# Binder design against L-2,4-diaminobutyric acid acetyltransferase

The target is L-2,4-diaminobutyric acid acetyltransferase from Gammaproteobacteria.

Target sequence: MSQHRDFILRPPVMEDAARMWRFVIDSKTLDPNSPYCYLVLCRHFTDTCVIAEAENALAGFIAGYRPPGAQNTVVVWQMGTGAPHRRRGLGLAMLGELLRREECREVSYLEATVTPSNPASRAMLTALARELKADYVASTGFEASLFPKERPHEPERLFRIGPFPRVL

Starting minibinder sequence: MKKEFKFKGDDPMAEAVFNLIDFLEANGLTEEEAYKLLEEYSKITDKEEKESFLKALKKVAEEVAKKQ

Structure prediction before any mutation:
Amino acid sequence: MSQHRDFILRPPVMEDAARMWRFVIDSKTLDPNSPYCYLVLCRHFTDTCVIAEAENALAGFIAGYRPPGAQNTVVVWQMGTGAPHRRRGLGLAMLGELLRREECREVSYLEATVTPSNPASRAMLTALARELKADYVASTGFEASLFPKERPHEPERLFRIGPFPRVL
Amino acid sequence: MKKEFKFKGDDPMAEAVFNLIDFLEANGLTEEEAYKLLEEYSKITDKEEKESFLKALKKVAEEVAKKQ
């Protein structure tokens, strides 16, 4: 029997916002946002967000959007997998689900930023590029100097994967 | 000046190079220096030259780790 059927991948509903917020707080590795941030995502960005469930618990999520001025691009601005489910299969499965969305039918590029202290996220993106048979560009995203000096933050390096054909 | 560095999706050494540069950036390498190393790597097409770059970068990382 396949272990892949243990995960349900779906768009969020409003009730997922608190679960996403708590997931981020409990992770201690993802940048925290207000609970209000996740309510906005679940209200207006459901088509570019992914909820992963295992045994009725939140196993991971993707928060993403298509930039208004770049319809061929989807941005993954936050993604997490729970510690019990940290296998490269869940992250790639969520990214595949995102790219198969009707909202993403015109998407041929995926972007995300990654800090130097987060090699797991970078490894996920390069694994996606390999699976899509696509090249990628690494570039300056947000330099550390752009963040408030009162709240120092690592630079965010931009990764842009593509072009790739429509994922079916 | 635009700072973009292109990578093949199937380059097996790129992940190791990124890991070492990330370690160095966490241990004193500047943001600008990290991007310069990425630029240098991205211009290498020969496999043996890529391997030499990785080997040299590993030695630098080992020296930095010893000072901790």

All structures and binding effects described here are computed predictions, not measurements.

## 1. F7V

F7V is predicted to impair binding relative to the starting design, which serves as the reference. F7 lies in the binder's strand, where it forms a backbone hydrogen bond with target Y136 and rests against Y136 and A138. With valine, the binder cannot be placed reliably. Valine suits strands, so the likelier problem is that it is too small to replace the ring's packing.

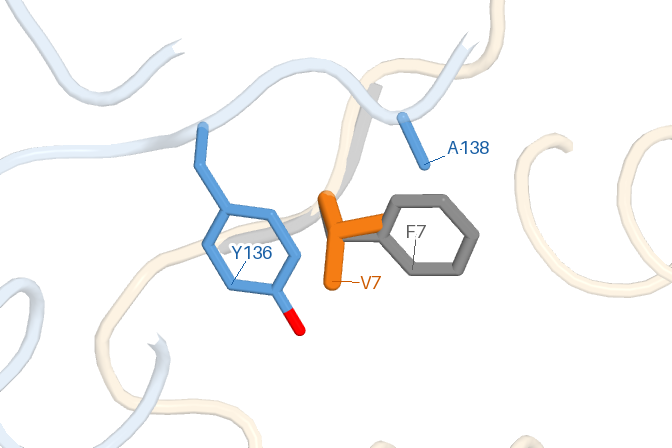
F7V beside target Y136 and A138, with the old side chain in gray, the new one in orange and target residues in blue. These views use one predicted model apiece and draw its polar contacts as dashes; only those that persist from model to model count as bonds in the text.

## 2. L38H

L38H is predicted to impair binding. In the reference, L38 on the binder's second helix leans against target R157; with histidine, the arrangement of the complex becomes uncertain. Arginine has a greasy stem below its charged tip, which may suit leucine better than a polar ring. The reference is unchanged.

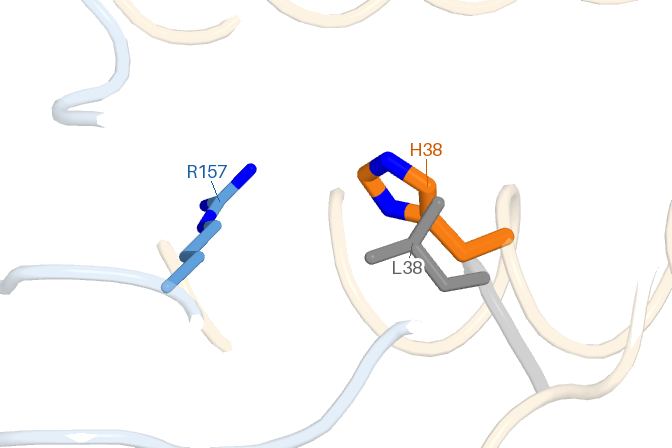
L38H near target R157.

## 3. F7Y and E25K

Together, F7Y and E25K are predicted to impair binding severely. Binder F7 normally contacts target Y136 and A138, while E25, on the first helix, touches target P116 and forms a salt bridge with R157. The variant has no dependable binding mode. Lysine could repel R157, and tyrosine's hydroxyl could be hard to accommodate, but the two effects cannot be separated. Neither edit is kept.

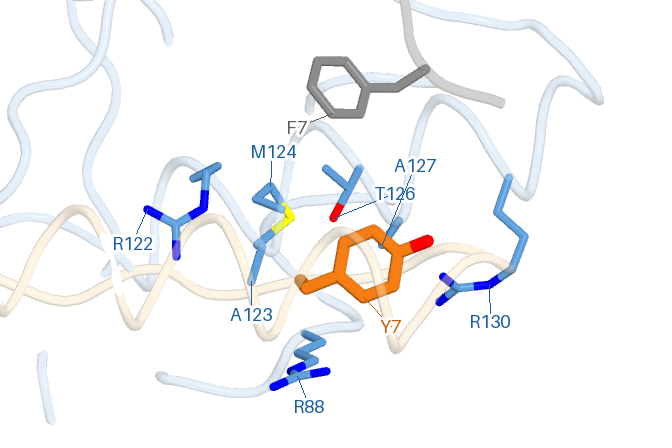
F7Y, with the variant overlaid on the reference pose, shown with target residues including R122, A123, T126 and R130.

## 4. Y35L

Y35L is predicted to leave binding about the same. Y35, on the binder's second helix, packs against target T140 and R157, whereas leucine only grazes them. Elsewhere, binder K2 gains contact with T140. The aromatic ring therefore seems dispensable when another hydrophobic side chain takes its place. The starting design remains the reference.

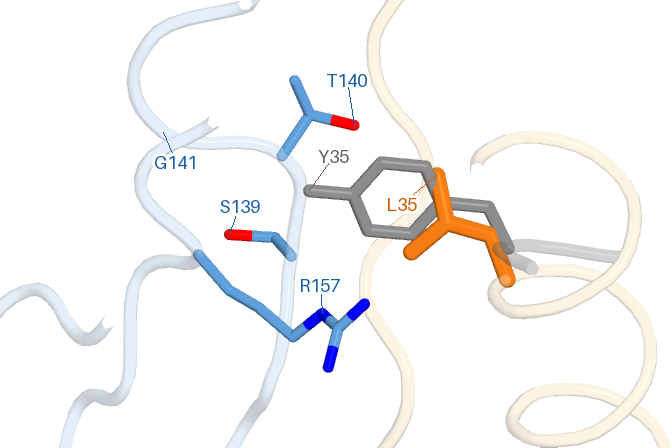
Y35L with target S139, T140, G141 and R157.

## 5. E31L

A large impairment of binding is predicted for E31L. E31, on the binder's second helix, lies against target P155, and the leucine variant finds no well-defined position on the target. That contact alone does not explain the loss, though removing a negative charge near target R157 may contribute. The edit is dropped.

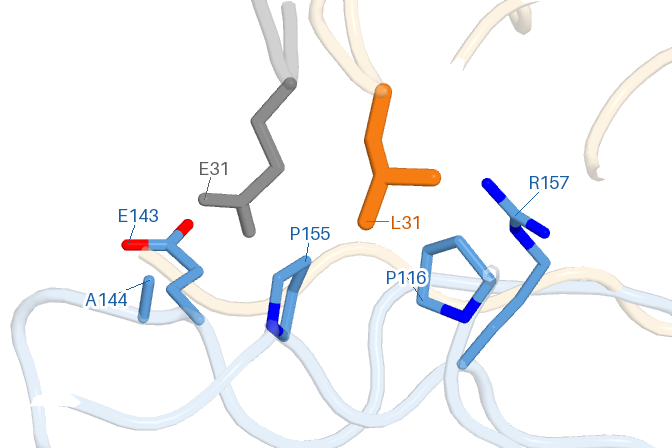
E31L, overlaid on the reference pose, near target P116, P155 and R157.

## 6. G9P and Y35M

The pair G9P and Y35M is predicted to improve binding. G9, in the loop after the binder's strand, hydrogen-bonds to target D135 through its backbone. Proline trades that bond for packing against target A129, K133, A134 and D135, and may also stiffen the loop. M35 contacts target S139 in place of tyrosine's partners T140 and R157, while binder E4 loses touch with S139.

Neither edit can be credited alone. Both are carried forward in the new reference.

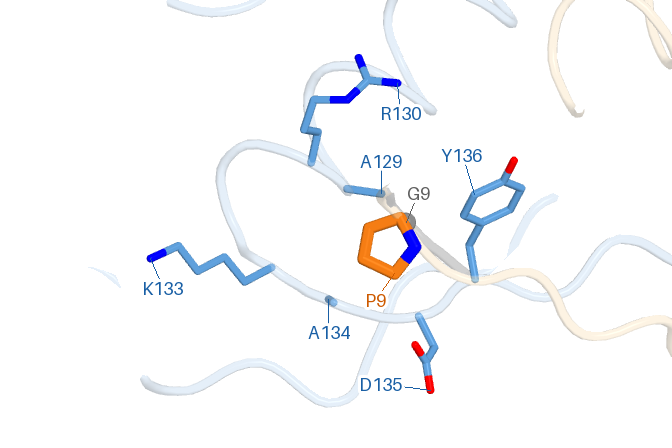
G9P with target A129, K133, A134 and D135 among the surrounding residues.

## 7. E15L

E15L is predicted to impair binding sharply. In the current reference, E15 on the binder's first helix forms a salt bridge with target R122 and touches A123. Leucine contacts both residues but cannot pair with the charge. New contacts elsewhere, including a salt bridge from binder K6 to target D135, do not compensate. This suggests that the position needs more than packing, and E15 stays.

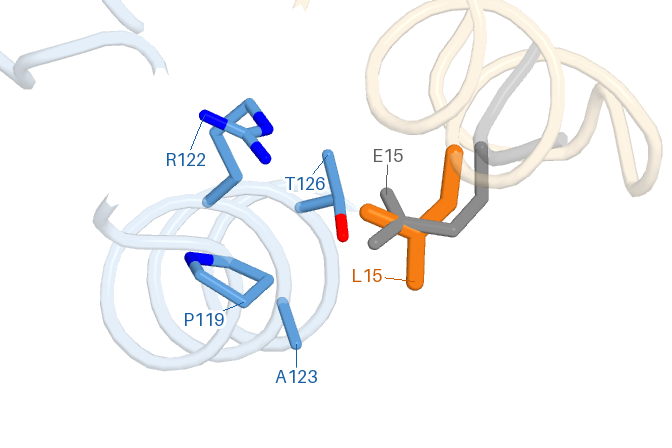
E15L facing target P119, R122, A123 and T126.

## 8. K8R

K8R makes essentially no difference to predicted binding. In this reference, the binder's loop residue K8 only brushes target D135 and Y136, and arginine does the same. Binder K6 picks up a salt bridge with D135. One long, positive side chain appears to serve as well as the other, and the reference keeps lysine.

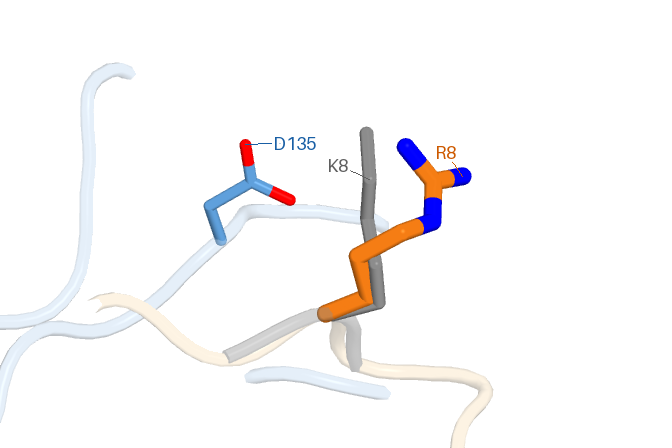
K8R beside target D135.

## 9. F18W

F18W is predicted to impair binding greatly. F18, on the binder's first helix, sits among target R122, Y136, A138 and F159. Tryptophan retains all these contacts and adds a hydrogen bond to Y136. Binder K6 and M35 also gain contacts, while D22 loses its packing against target P116.

The contacts offer no clear reason for so large a loss, although the bigger ring may strain the fit. F18 is retained.

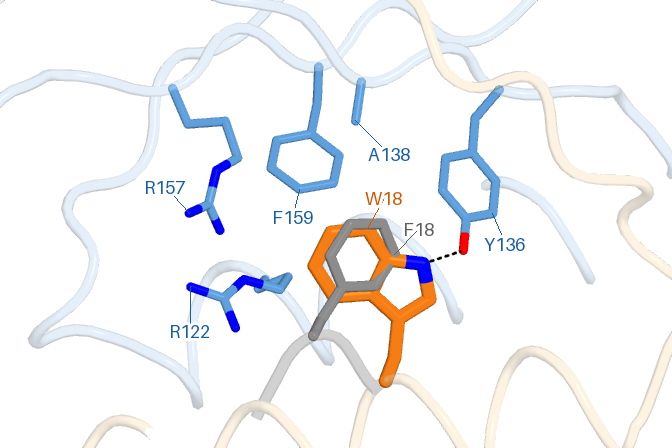
F18W among target R122, Y136, A138, R157 and F159.

## 10. E25D

With E25D, predicted binding is heavily impaired. Binder E25 reaches across target P116 to form a salt bridge with R157, but the aspartate variant yields no trustworthy model of the complex. The charge is the same and the side chain is one carbon shorter, which points to reach, or perhaps to aspartate's poorer fit in helices. The reference stands.

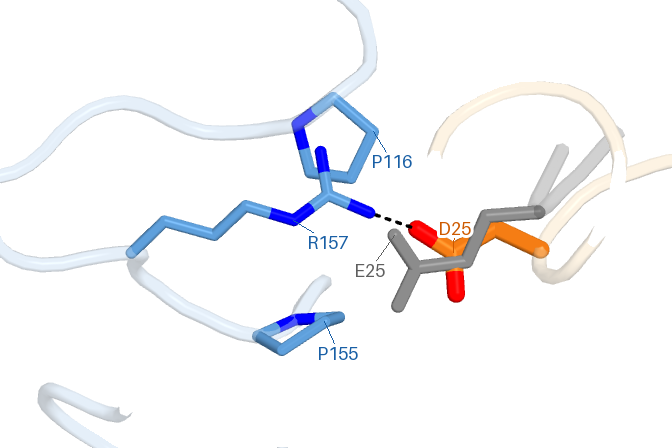
E25D with target P116, P155 and R157.

## 11. F18A

F18A is predicted to impair binding substantially. It removes the binder ring that contacts target R122, Y136, A138 and F159, and the binder's placement becomes unreliable. Alanine probably leaves this largely hydrophobic patch uncovered. Taken with F18W, the result suggests that the site accepts only a narrow range of sizes. The edit is not kept.

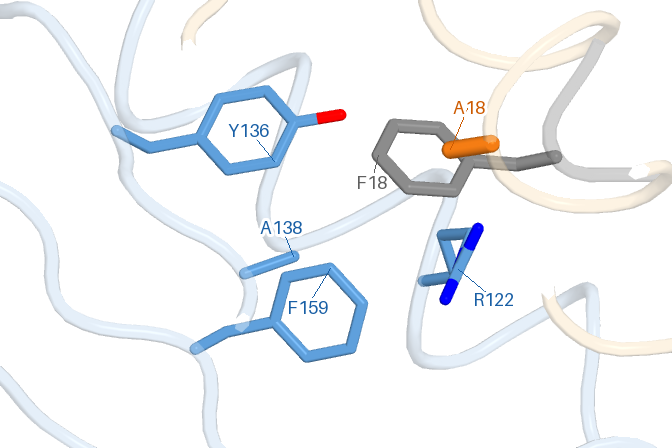
F18A among target R122, Y136, A138 and F159.

## 12. M35Q

The prediction for M35Q is a major impairment of binding. Binder M35 rests on target S139, whereas glutamine makes no lasting contact with the target. Binder E4 regains S139, but P9 loses target A129 and N19 loses its hydrogen bond to target R122.

Glutamine is close to methionine in size but polar. Since tyrosine, leucine and methionine are all tolerated, hydrophobic character seems to matter here. M35 stays.

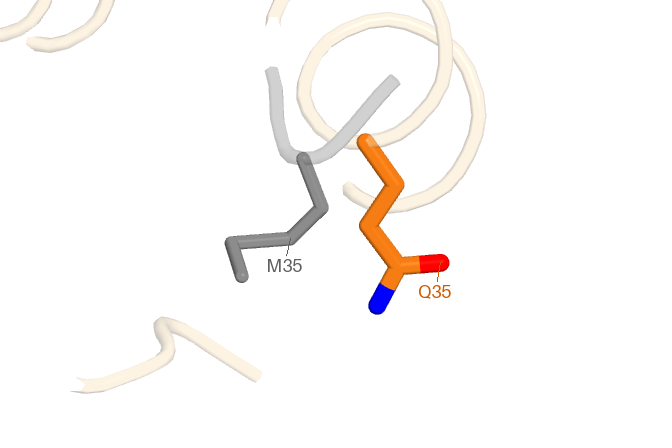
M35Q, with the reference binder overlaid on the variant's pose and no target residue near enough to draw.

## 13. K8H

K8H is predicted to impair binding. Like lysine, histidine at this binder position makes only glancing contact with target D135 and Y136. Binder K6 gains a salt bridge with D135, as it does with K8R, but here P9 also loses contact with target K133. A shorter, mostly neutral side chain may support the loop less well than lysine or arginine, though the direct contacts do not show why. The reference is unchanged.

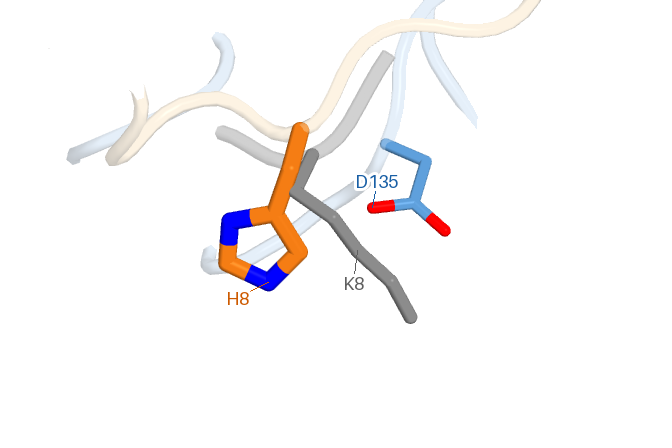
K8H beside target D135.

## 14. E25Q

E25Q is predicted to improve binding. Glutamine keeps the binder's contact with target P116 and replaces the salt bridge to R157 with a hydrogen bond. R157 now also forms a salt bridge with binder E31 and packs against M35.

Alongside E25D, this suggests that length and hydrogen bonding matter more than negative charge at position 25. A neutral residue may leave R157 freer to pair with E31. This variant becomes the reference.

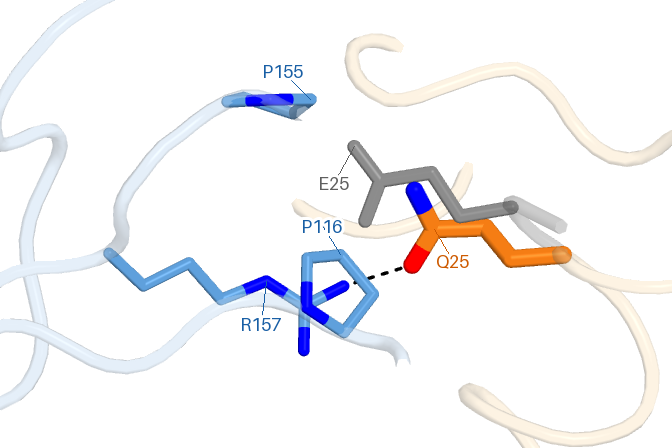
E25Q with target P116, P155 and R157.

## 15. F5A

F5A is predicted to improve binding greatly. F5, in the binder's strand, engages the target only through a backbone hydrogen bond with A138, which alanine preserves. Binder K3 now hydrogen-bonds to target T140, including a backbone-to-backbone bond, and E4 packs against target S139.

Removing the bulky ring plausibly lets the two strands lie together over a longer stretch. The edit is carried into the new reference.

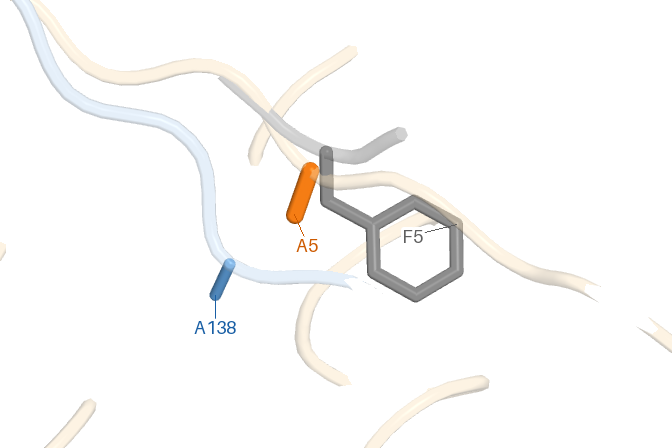
F5A opposite target A138.

## 16. F18Q

F18Q is predicted to impair binding severely. In this reference, binder F18 nestles against target R122, T126, Y136 and F159. With glutamine, no convincing bound arrangement emerges. A flexible, polar side chain probably cannot replace the ring's hydrophobic packing, so the reference keeps F18.

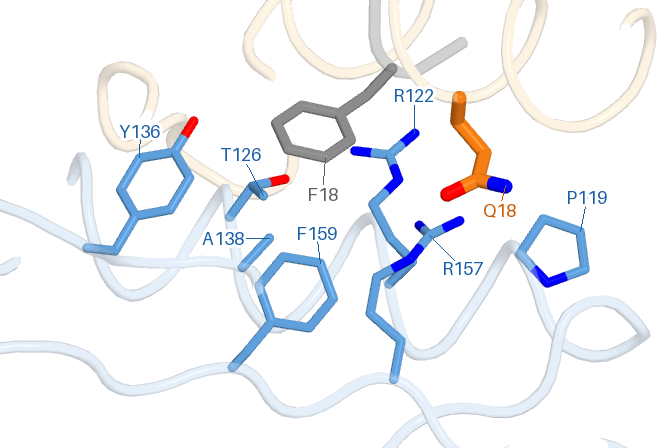
F18Q, overlaid on the reference pose, among target residues including R122, T126, Y136 and F159.

## What the predictions favor

The best design is variant 15, which carries F5A, G9P, E25Q and Y35M. It is predicted to bind much better than the starting design, and its interface is modelled with confidence.

Final sequence: MKKEAKFKPDDPMAEAVFNLIDFLQANGLTEEEAMKLLEEYSKITDKEEKESFLKALKKVAEEVAKKQ

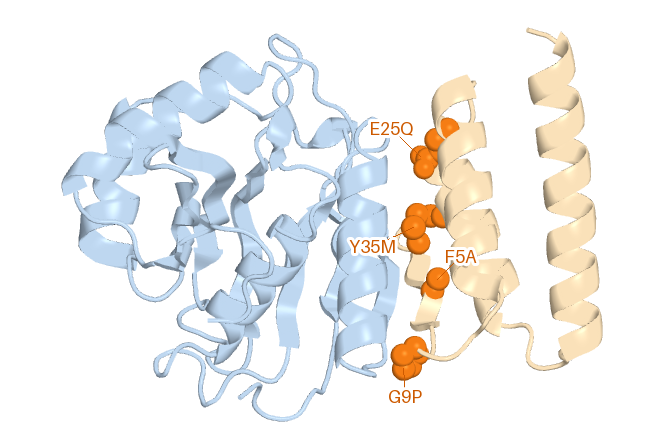
The final complex, with the target in pale blue, the binder in pale orange and side chains that differ from the start as orange spheres.

The predictions favor a binder strand paired with the target's strand, with binder K3, A5 and F7 making backbone bonds to target T140, A138 and Y136. Alanine suits position 5 better than phenylalanine, while position 7 prefers phenylalanine to valine. In the following loop, lysine or arginine suits position 8, near target D135. P9 packs against target K133 to D135, although its benefit is seen only together with M35.

On the binder's first helix, F18 fits against target Y136 and F159, and larger, smaller and polar replacements all fare much worse. Binder E15 and D22 form salt bridges with target R122, and N19 adds a hydrogen bond. E15 also reaches target R130 and T126.

Around target R157, the predictions favor glutamine at binder position 25, glutamate at 31 and hydrophobic side chains at 35 and 38. They argue against shortening position 25 to aspartate, replacing E15 or E31 with leucine, putting glutamine at 35, and putting histidine at 8 or 38.